Biochemist: The target is a tellurium resistance protein from Streptosporangiaceae: MPDDHRGPDDHREPDDYREPDDYRVVLTKEAPRMSIPRGGGQMRINLDWRSSETVPVDLDLCCLWELTDGSRGCVQALGDKFRVPKDGADPVIMLDRDERRGGSGGENMIVDMAQVHLIRRILVFAHIFDGVPNWAAAGAVTTVFPVSGPPIEVMLDDANPRARVCAVFMLHRVGEELGIRREMRYFSRGHRGMDAAYQWGLTYRAGRKTYH

The starting design is a 94-residue minibinder: DDLDDLAADLDLDSDDDDLDEEEIKKYEEFLKKAHPEMKKLAKEDNVEKNLDVVYKVWKKIEKVAPKDSPVMKEFKKVLKVVDEANNLEPVNEQ

The two are predicted to dock like this:
Amino acid sequence: MPDDHRGPDDHREPDDYREPDDYRVVLTKEAPRMSIPRGGGQMRINLDWRSSETVPVDLDLCCLWELTDGSRGCVQALGDKFRVPKDGADPVIMLDRDERRGGSGGENMIVDMAQVHLIRRILVFAHIFDGVPNWAAAGAVTTVFPVSGPPIEVMLDDANPRARVCAVFMLHRVGEELGIRREMRYFSRGHRGMDAAYQWGLTYRAGRKTYH
Amino acid sequence: DDLDDLAADLDLDSDDDDLDEEEIKKYEEFLKKAHPEMKKLAKEDNVEKNLDVVYKVWKKIEKVAPKDSPVMKEFKKVLKVVDEANNLEPVNEQ
Repeated sequence: MPDDHRGPDDHREPDDYREPDDYRVVLTKEAPRMSIPRGGGQMRINLDWRSSETVPVDLDLCCLWELTDGSRGCVQALGDKFRVPKDGADPVIMLDRDERRGGSGGENMIVDMAQVHLIRRILVFAHIFDGVPNWAAAGAVTTVFPVSGPPIEVMLDDANPRARVCAVFMLHRVGEELGIRREMRYFSRGHRGMDAAYQWGLTYRAGRKTYH
Repeated sequence: DDLDDLAADLDLDSDDDDLDEEEIKKYEEFLKKAHPEMKKLAKEDNVEKNLDVVYKVWKKIEKVAPKDSPVMKEFKKVLKVVDEANNLEPVNEQ
């Protein structure tokens, strides 16, 4: 017998099919940073937004990454940059293409917290793939689900009509832990403007999504 | 090459949402001229300077022009240039 008797808790049809988190930490302009609790395992970063018949917005969850060996790159669907390292069994960062986990409108990225020692910094950003930017109508939120402890939210609540890129938050290594800092910076020059502002030193070309 | 000059006949800053057919045609003519200029600007990595004009035009036509109308078709051509200029991937990951 499948698990379909799980009623409200199992199929998530009503708004209460899962008990919402009773406690969340929201990073604000006034309280923009915290430490992420230690622990091995997978930390999940979710980007979710409103997309309806009247507000058809398509966002991508992305990051710029820098590892302790000085290597730098990007994880994003554009250009099929789904993980780092590109090869091998144990990605440090990857886009989670398994839609069984998220809500219907979200995208997910996984950070392997057992490999924090390899991470120097990760700049998480949201990118509007096509259409006219409308961040206010999208009401986007990133949520970090650490291995332990409450979810950490950063809301994309600034309306910038020109920008297709929002640098949402930075993860940075402090000792054996990761810190998170709210950024919320919009870049009308997109990837190139963001890269220059944070001195990532990458160069760019037109990207493609293979599966679209 | 500056979209502001091409948009001189358009009243982009008004709050007037009522565009008649003659006004919509002015937007369509602007967009037809803007498309090749935006392609040129994209090659120069200079699309950013003209986004305000493009998005102001959107605000004017989106409320009154049907989704499949000629003016909206021309807008989508311009928007695609903006999309392609902003849809980037890194080339020299270290």

Where does it sit?

Structural biologist: Its third and fourth helices face the target around Val132, Arg162, Arg164 and Arg189. A short binder strand, Leu88 to Pro90, and the tail beyond it pair with the target's backbone around Thr203 to Arg205. All the structures and binding effects here are computed estimates, untested by experiment.

Biochemist: What's the binding verdict on the first mutation, Glu48 to Lys?

Structural biologist: Unfavorable: weaker predicted binding. Glu48, in the third helix, hydrogen-bonds to the target's Ser188 and forms a salt bridge with its Arg189. The variant cannot be placed reliably, but lysine would plausibly be repelled by that arginine. The starting design remains the baseline.

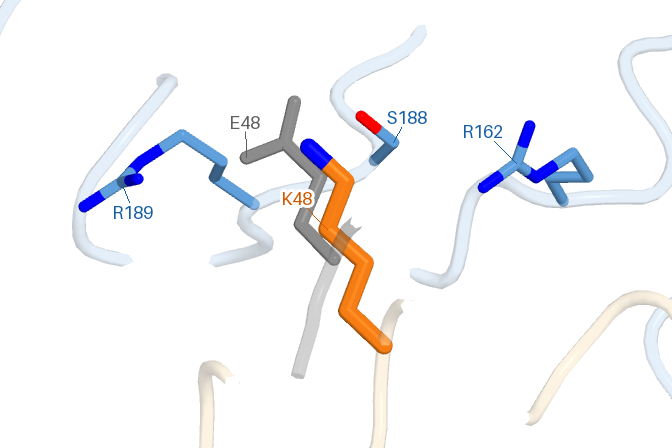
Glu48 to Lys, with the old side chain gray, the new one orange, and target residues Arg162, Ser188 and Arg189 blue. These views use one predicted model apiece and draw its polar contacts as dashes; a bond that most other predictions lack is treated as absent in the text.

Biochemist: Is Leu88 to Trp worth synthesizing if my goal is tighter binding?

Structural biologist: No, it is predicted to bind far worse. Leu88 nestles against the target's His191, Arg192, Tyr204 and Arg205. Tryptophan may be too bulky for that space, though there is no trustworthy model of its complex to inspect. Leucine stays.

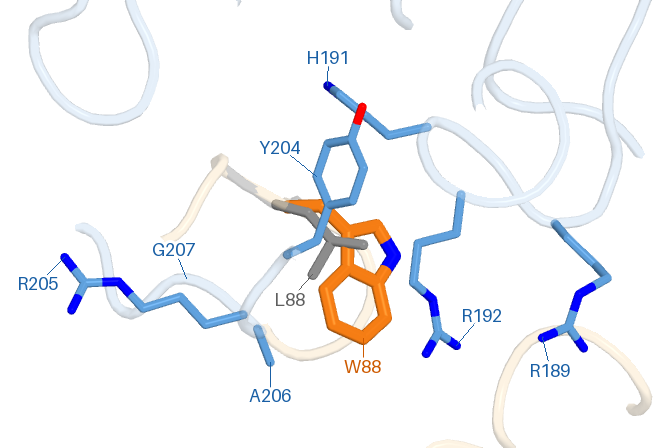
Leu88 to Trp, beside target residues His191, Arg192, Tyr204 and Arg205.

Biochemist: Hypothetically, would Asn86 to Ser with Pro90 to Ala make binding worse or better?

Structural biologist: Better, by prediction, and both enter the baseline. Ser86 keeps asparagine's contacts with the target's His127 and Arg164. Ala90 gives up some of proline's packing but still touches the target's Tyr204, and its backbone now hydrogen-bonds to the target's Gln76 and Lys81. Removing the proline ring may let the strand settle differently, although the binder's Glu93 loses its salt bridge to that lysine. Neither mutation can be credited alone.

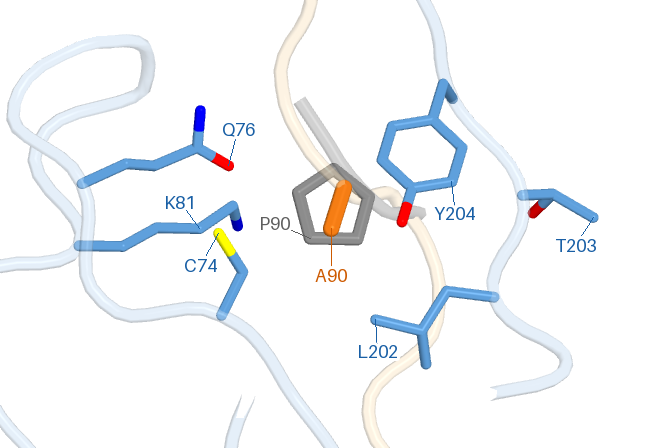
Pro90 to Ala, with target residues Cys74, Gln76, Lys81 and Tyr204.

Biochemist: Does binding survive Asn92 to Leu intact?

Structural biologist: No, it is predicted to weaken. Asn92, in the tail, hydrogen-bonds to the target's Thr203. Leucine's side chain cannot do that and finds no lasting contact instead, which probably explains the loss. Asn92 stays.

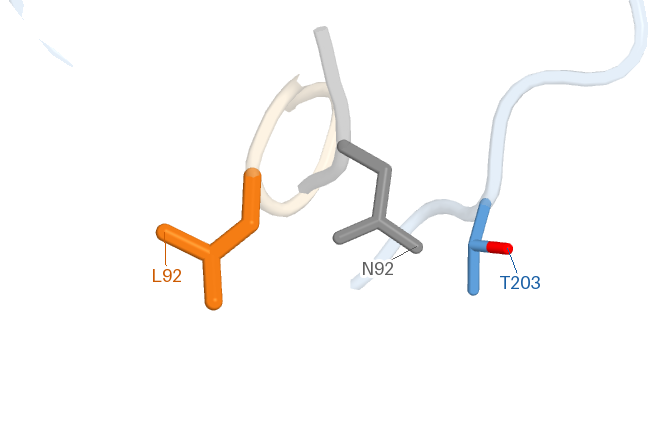
Asn92 to Leu, near the target's Thr203.

Biochemist: How does Leu79 to Ile look for binding?

Structural biologist: Unremarkable, with predicted binding about unchanged. Leu79, in the fourth helix, rests on the target's Gly131, while isoleucine only grazes that glycine and the target's Arg164. The exact fit here seems to matter little. The baseline keeps leucine.

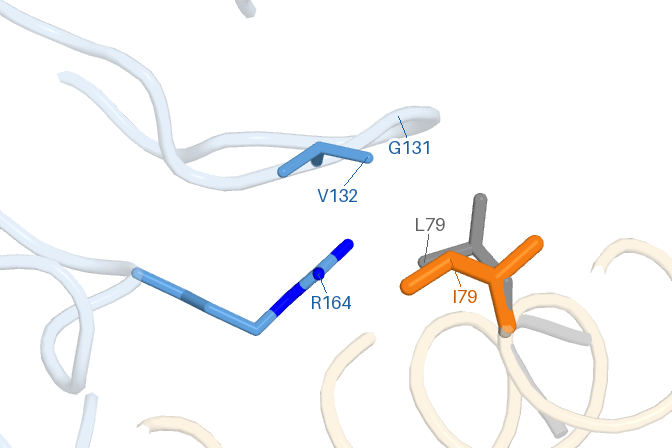
Leu79 to Ile, with target residues Gly131, Val132 and Arg164.

Biochemist: What's the verdict on Asn50 to Gly?

Structural biologist: Favorable: stronger predicted binding, so Gly50 joins the baseline. Neither residue at this third-helix position holds a contact with the target. Elsewhere, Glu48 regains a salt bridge to the target's Arg189 and Tyr55 meets its Pro161, while Ser86 slips off its Arg164. The helix may shift subtly, but the contacts offer no direct explanation.

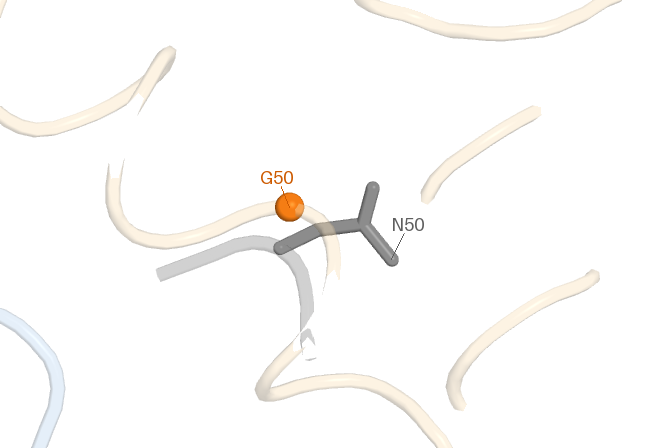
Asn50 to Gly, with no target residue close enough to draw.

Biochemist: Is Leu79 to Gln with Ala90 to Leu worth making for tighter binding?

Structural biologist: No, it is expected to bind worse. Gln79 only brushes the target's Gly131 and Val132, where leucine packs. Leu90 reaches the target's Gly73 and Cys74 but loses alanine's backbone hydrogen bonds to its Gln76 and Lys81. A larger side chain may displace the strand, though either mutation could be responsible. Neither is kept.

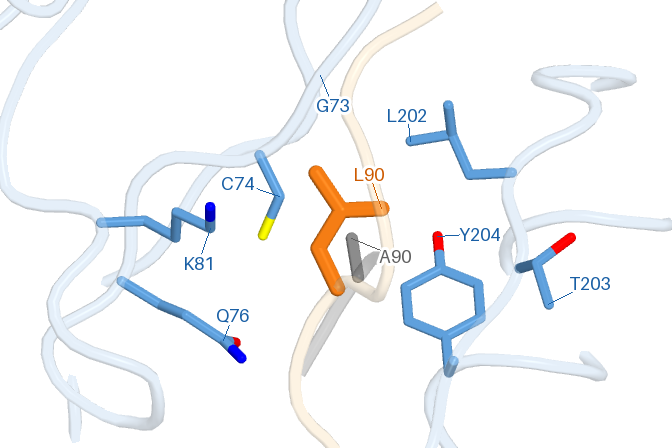
Ala90 to Leu, among target residues Gly73, Cys74, Gln76, Lys81 and Leu202.

Biochemist: Would Glu48 to Leu with Glu89 to Phe make binding worse or better?

Structural biologist: Far worse, the prediction says, and both are dropped. Leu48 still lies against the target's Ser188 and Arg189, and Phe89 keeps the backbone pairing with its Arg205. However, each glutamate's salt bridge to its arginine disappears, as does Glu89's hydrogen bond to the target's Gly79. Hydrophobic contact apparently cannot replace those polar interactions.

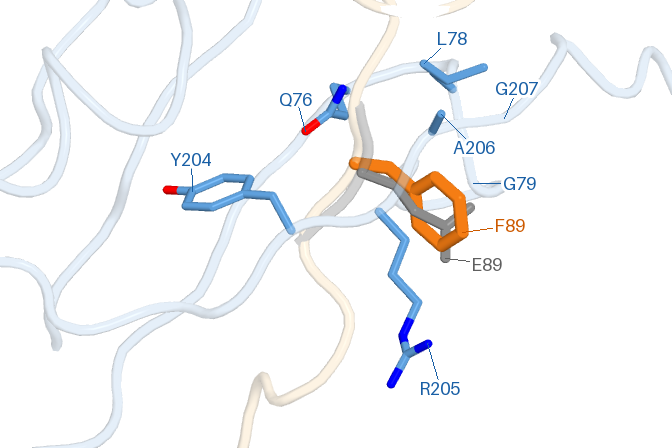
Glu89 to Phe, with target residues Leu78, Gly79, Arg205 and Ala206.

Biochemist: Does binding survive Glu89 to Trp with Ala90 to Asn intact?

Structural biologist: No, modelled binding weakens. Trp89 lies against the target's Leu78 but forfeits the salt bridge to its Arg205. Asn90 adds hydrogen bonds to the target's Lys81 and Thr203 while losing the one to its Gln76, and the binder's Gln94 unpairs from the target's Arg72. The two effects cannot be separated, and the baseline stands.

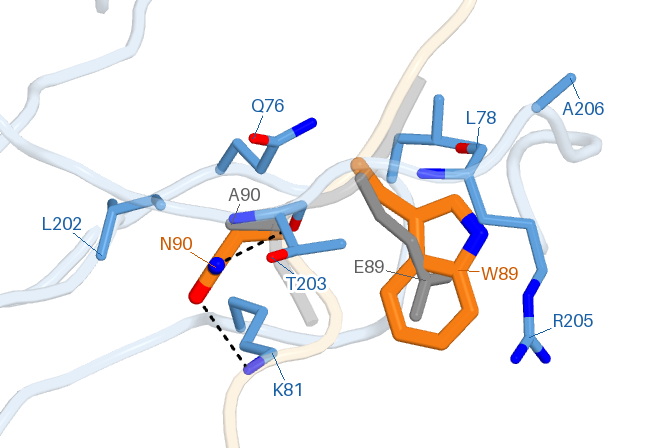
Glu89 to Trp and Ala90 to Asn, with target residues Gln76, Leu78, Lys81, Thr203 and Arg205.

Biochemist: How does Glu89 to Tyr look on its own?

Structural biologist: Poor; predicted binding deteriorates. Tyrosine preserves the backbone pairing and adds packing against the target's Leu78 and Ala206, but loses the salt bridge to its Arg205 and the hydrogen bond to its Gly79. All three aromatics share those losses, and this step isolates the position, suggesting that the carboxylate matters. Glu89 stays.

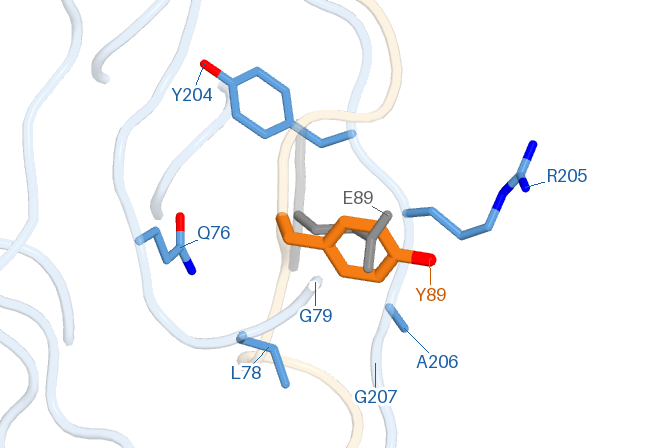
Glu89 to Tyr, beside target residues Leu78, Gly79, Arg205 and Ala206.

Biochemist: What's the binding verdict on Leu88 to Ala?

Structural biologist: Unfavorable: much weaker predicted binding. Alanine still touches the target's His191 and Tyr204 but no longer reaches its Arg192 or Arg205. The binder's Ser86 and Ala90 also lose backbone hydrogen bonds. Leucine probably fills this pocket and steadies its neighbours, and it remains.

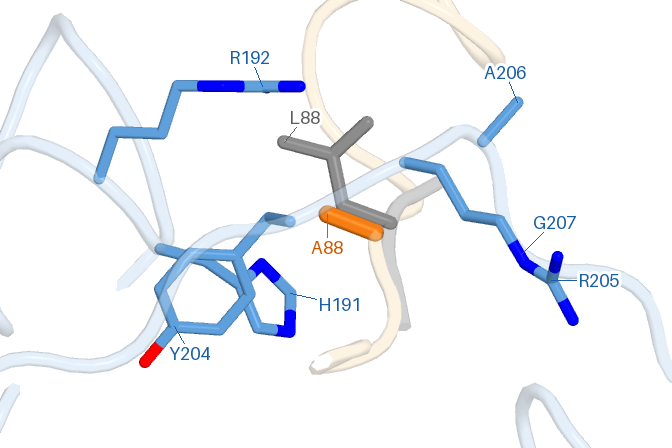
Leu88 to Ala, with target residues His191, Arg192, Tyr204 and Arg205.

Biochemist: Is Asn46 to Tyr with Phe75 to Ile worth synthesizing?

Structural biologist: No, it is predicted to bind far worse. Asn46 only skims the target's Arg189, and Phe75 rests against its Val132; neither replacement holds a target contact. The binder's Glu48 also loses its salt bridge, and Tyr55 and Leu79 lose packing. Both helices may be less well seated, but the cause could be either mutation. Both are discarded.

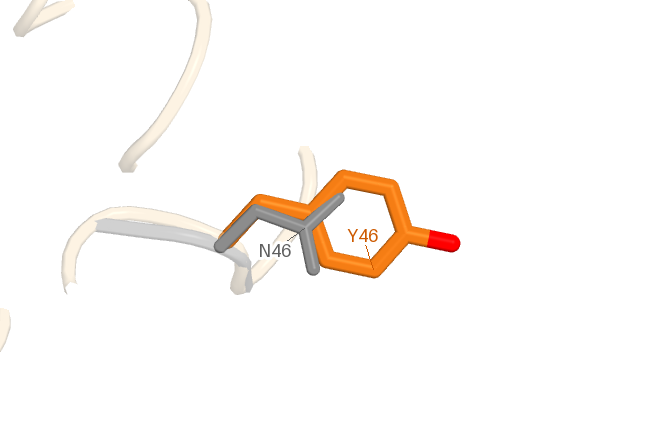
Asn46 to Tyr, with the old binder laid onto the new pose and no target residue close enough to draw.

Biochemist: Hypothetically, would Leu88 to Ile with Asn92 to Arg be worse or better?

Structural biologist: Far worse for predicted binding, so the baseline holds. Ile88 touches the same target residues as leucine, yet the binder's Glu89 and Ala90 lose hydrogen bonds. Arg92 gives up asparagine's hydrogen bonds to the target's Gly201 and Thr203. Isoleucine's branching near the backbone might disturb the strand, or the tail might loosen; this step cannot distinguish them.

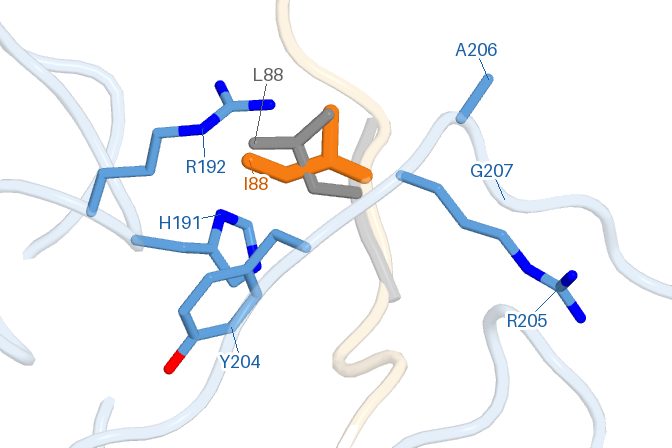
Leu88 to Ile, among target residues His191, Arg192, Tyr204 and Arg205.

Biochemist: Does binding survive Asp83 to Asn intact?

Structural biologist: Yes, and it is predicted to improve. Asp83, in the fourth helix, forms a salt bridge with the target's Arg164 but also sits near its negatively charged Asp130. Asparagine is similar in size, neutral, and hydrogen-bonds to both. Relief of the repulsion probably outweighs the lost bridge. Asn83 joins the baseline.

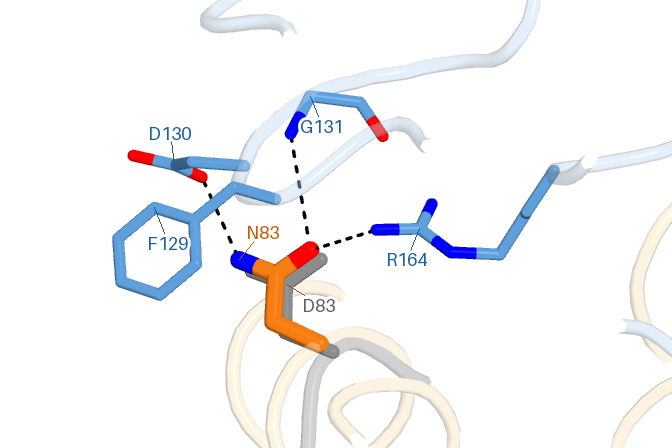
Asp83 to Asn, with target residues Phe129, Asp130 and Arg164.

Biochemist: How does Ser86 to Gly look for binding?

Structural biologist: Unremarkable, with no real change predicted. Glycine keeps the backbone hydrogen bond to the target's His127 but loses serine's hydrogen bond and packing with its Arg164. Those side-chain contacts appear dispensable. The baseline retains serine.

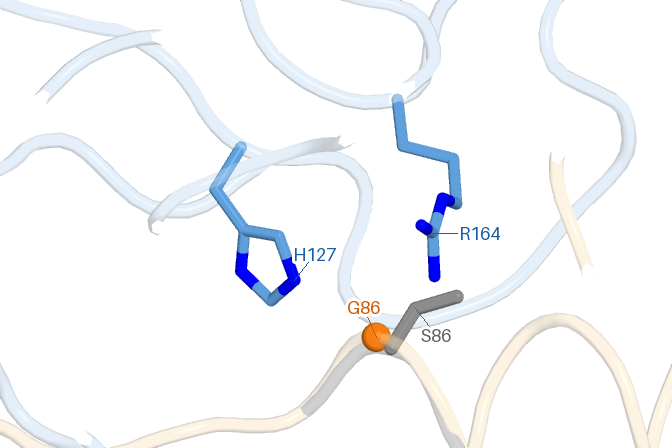
Ser86 to Gly, near target residues His127 and Arg164.

Biochemist: What's the verdict on Asn83 to Lys with Ser86 to Glu?

Structural biologist: Unfavorable: far weaker predicted binding. Lys83 leans on the target's Phe129 and loses the hydrogen bonds to its Asp130 and Arg164. Glu86 still touches that arginine, but without serine's hydrogen bond. Neither forms a salt bridge, so long charged side chains may fit this patch poorly, though their separate effects are unknown. Neither is kept.

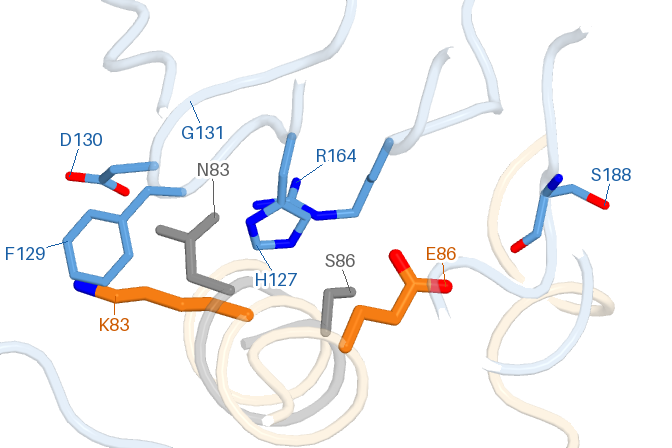
Asn83 to Lys and Ser86 to Glu, with target residues His127, Phe129, Asp130 and Arg164.

Biochemist: Which design comes out best overall?

Structural biologist: The one carrying Asn50 to Gly, Asp83 to Asn, Asn86 to Ser and Pro90 to Ala. It is predicted to bind far better than the start, with a confidently modelled interface: DDLDDLAADLDLDSDDDDLDEEEIKKYEEFLKKAHPEMKKLAKEDNVEKGLDVVYKVWKKIEKVAPKDSPVMKEFKKVLKVVNEASNLEAVNEQ

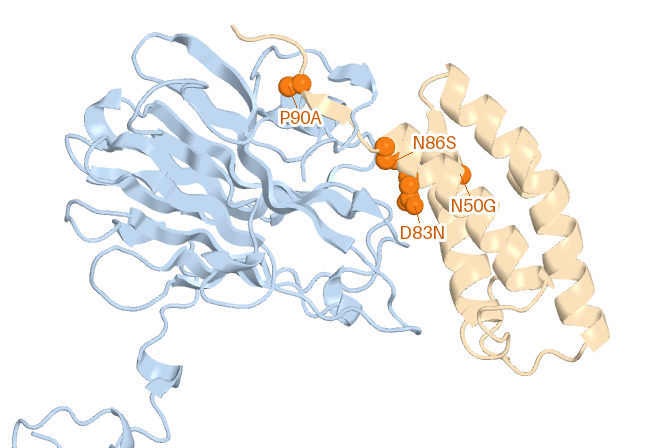
The whole final complex, with the target pale blue, the binder pale orange, and side chains that differ from the start as orange spheres.

Biochemist: So what does this target want from a binder?

Structural biologist: The predictions favor a strand and tail paired with the target's Thr203 to Arg205. Binder position 88 suits leucine, against the target's His191, Arg192 and Tyr204, and position 89 suits glutamate, bridging to its Arg205. Alanine at 90, adopted alongside serine at 86, accommodates backbone hydrogen bonds, and asparagine at 92 appears to secure the tail.

On the helices, they favor glutamate at 48 facing the target's Arg189, a neutral amide at 83 between its Asp130 and Arg164, and possibly phenylalanine at 75 against its Val132. Glycine at 50 helps for unclear reasons, while 79 tolerates isoleucine and 86 glycine. They argue against much larger or smaller residues at 88, aromatics at 89, a positive charge at 48, long charged residues at 83 and 86 together, and trading the tail's hydrogen bonds for a hydrophobic side chain.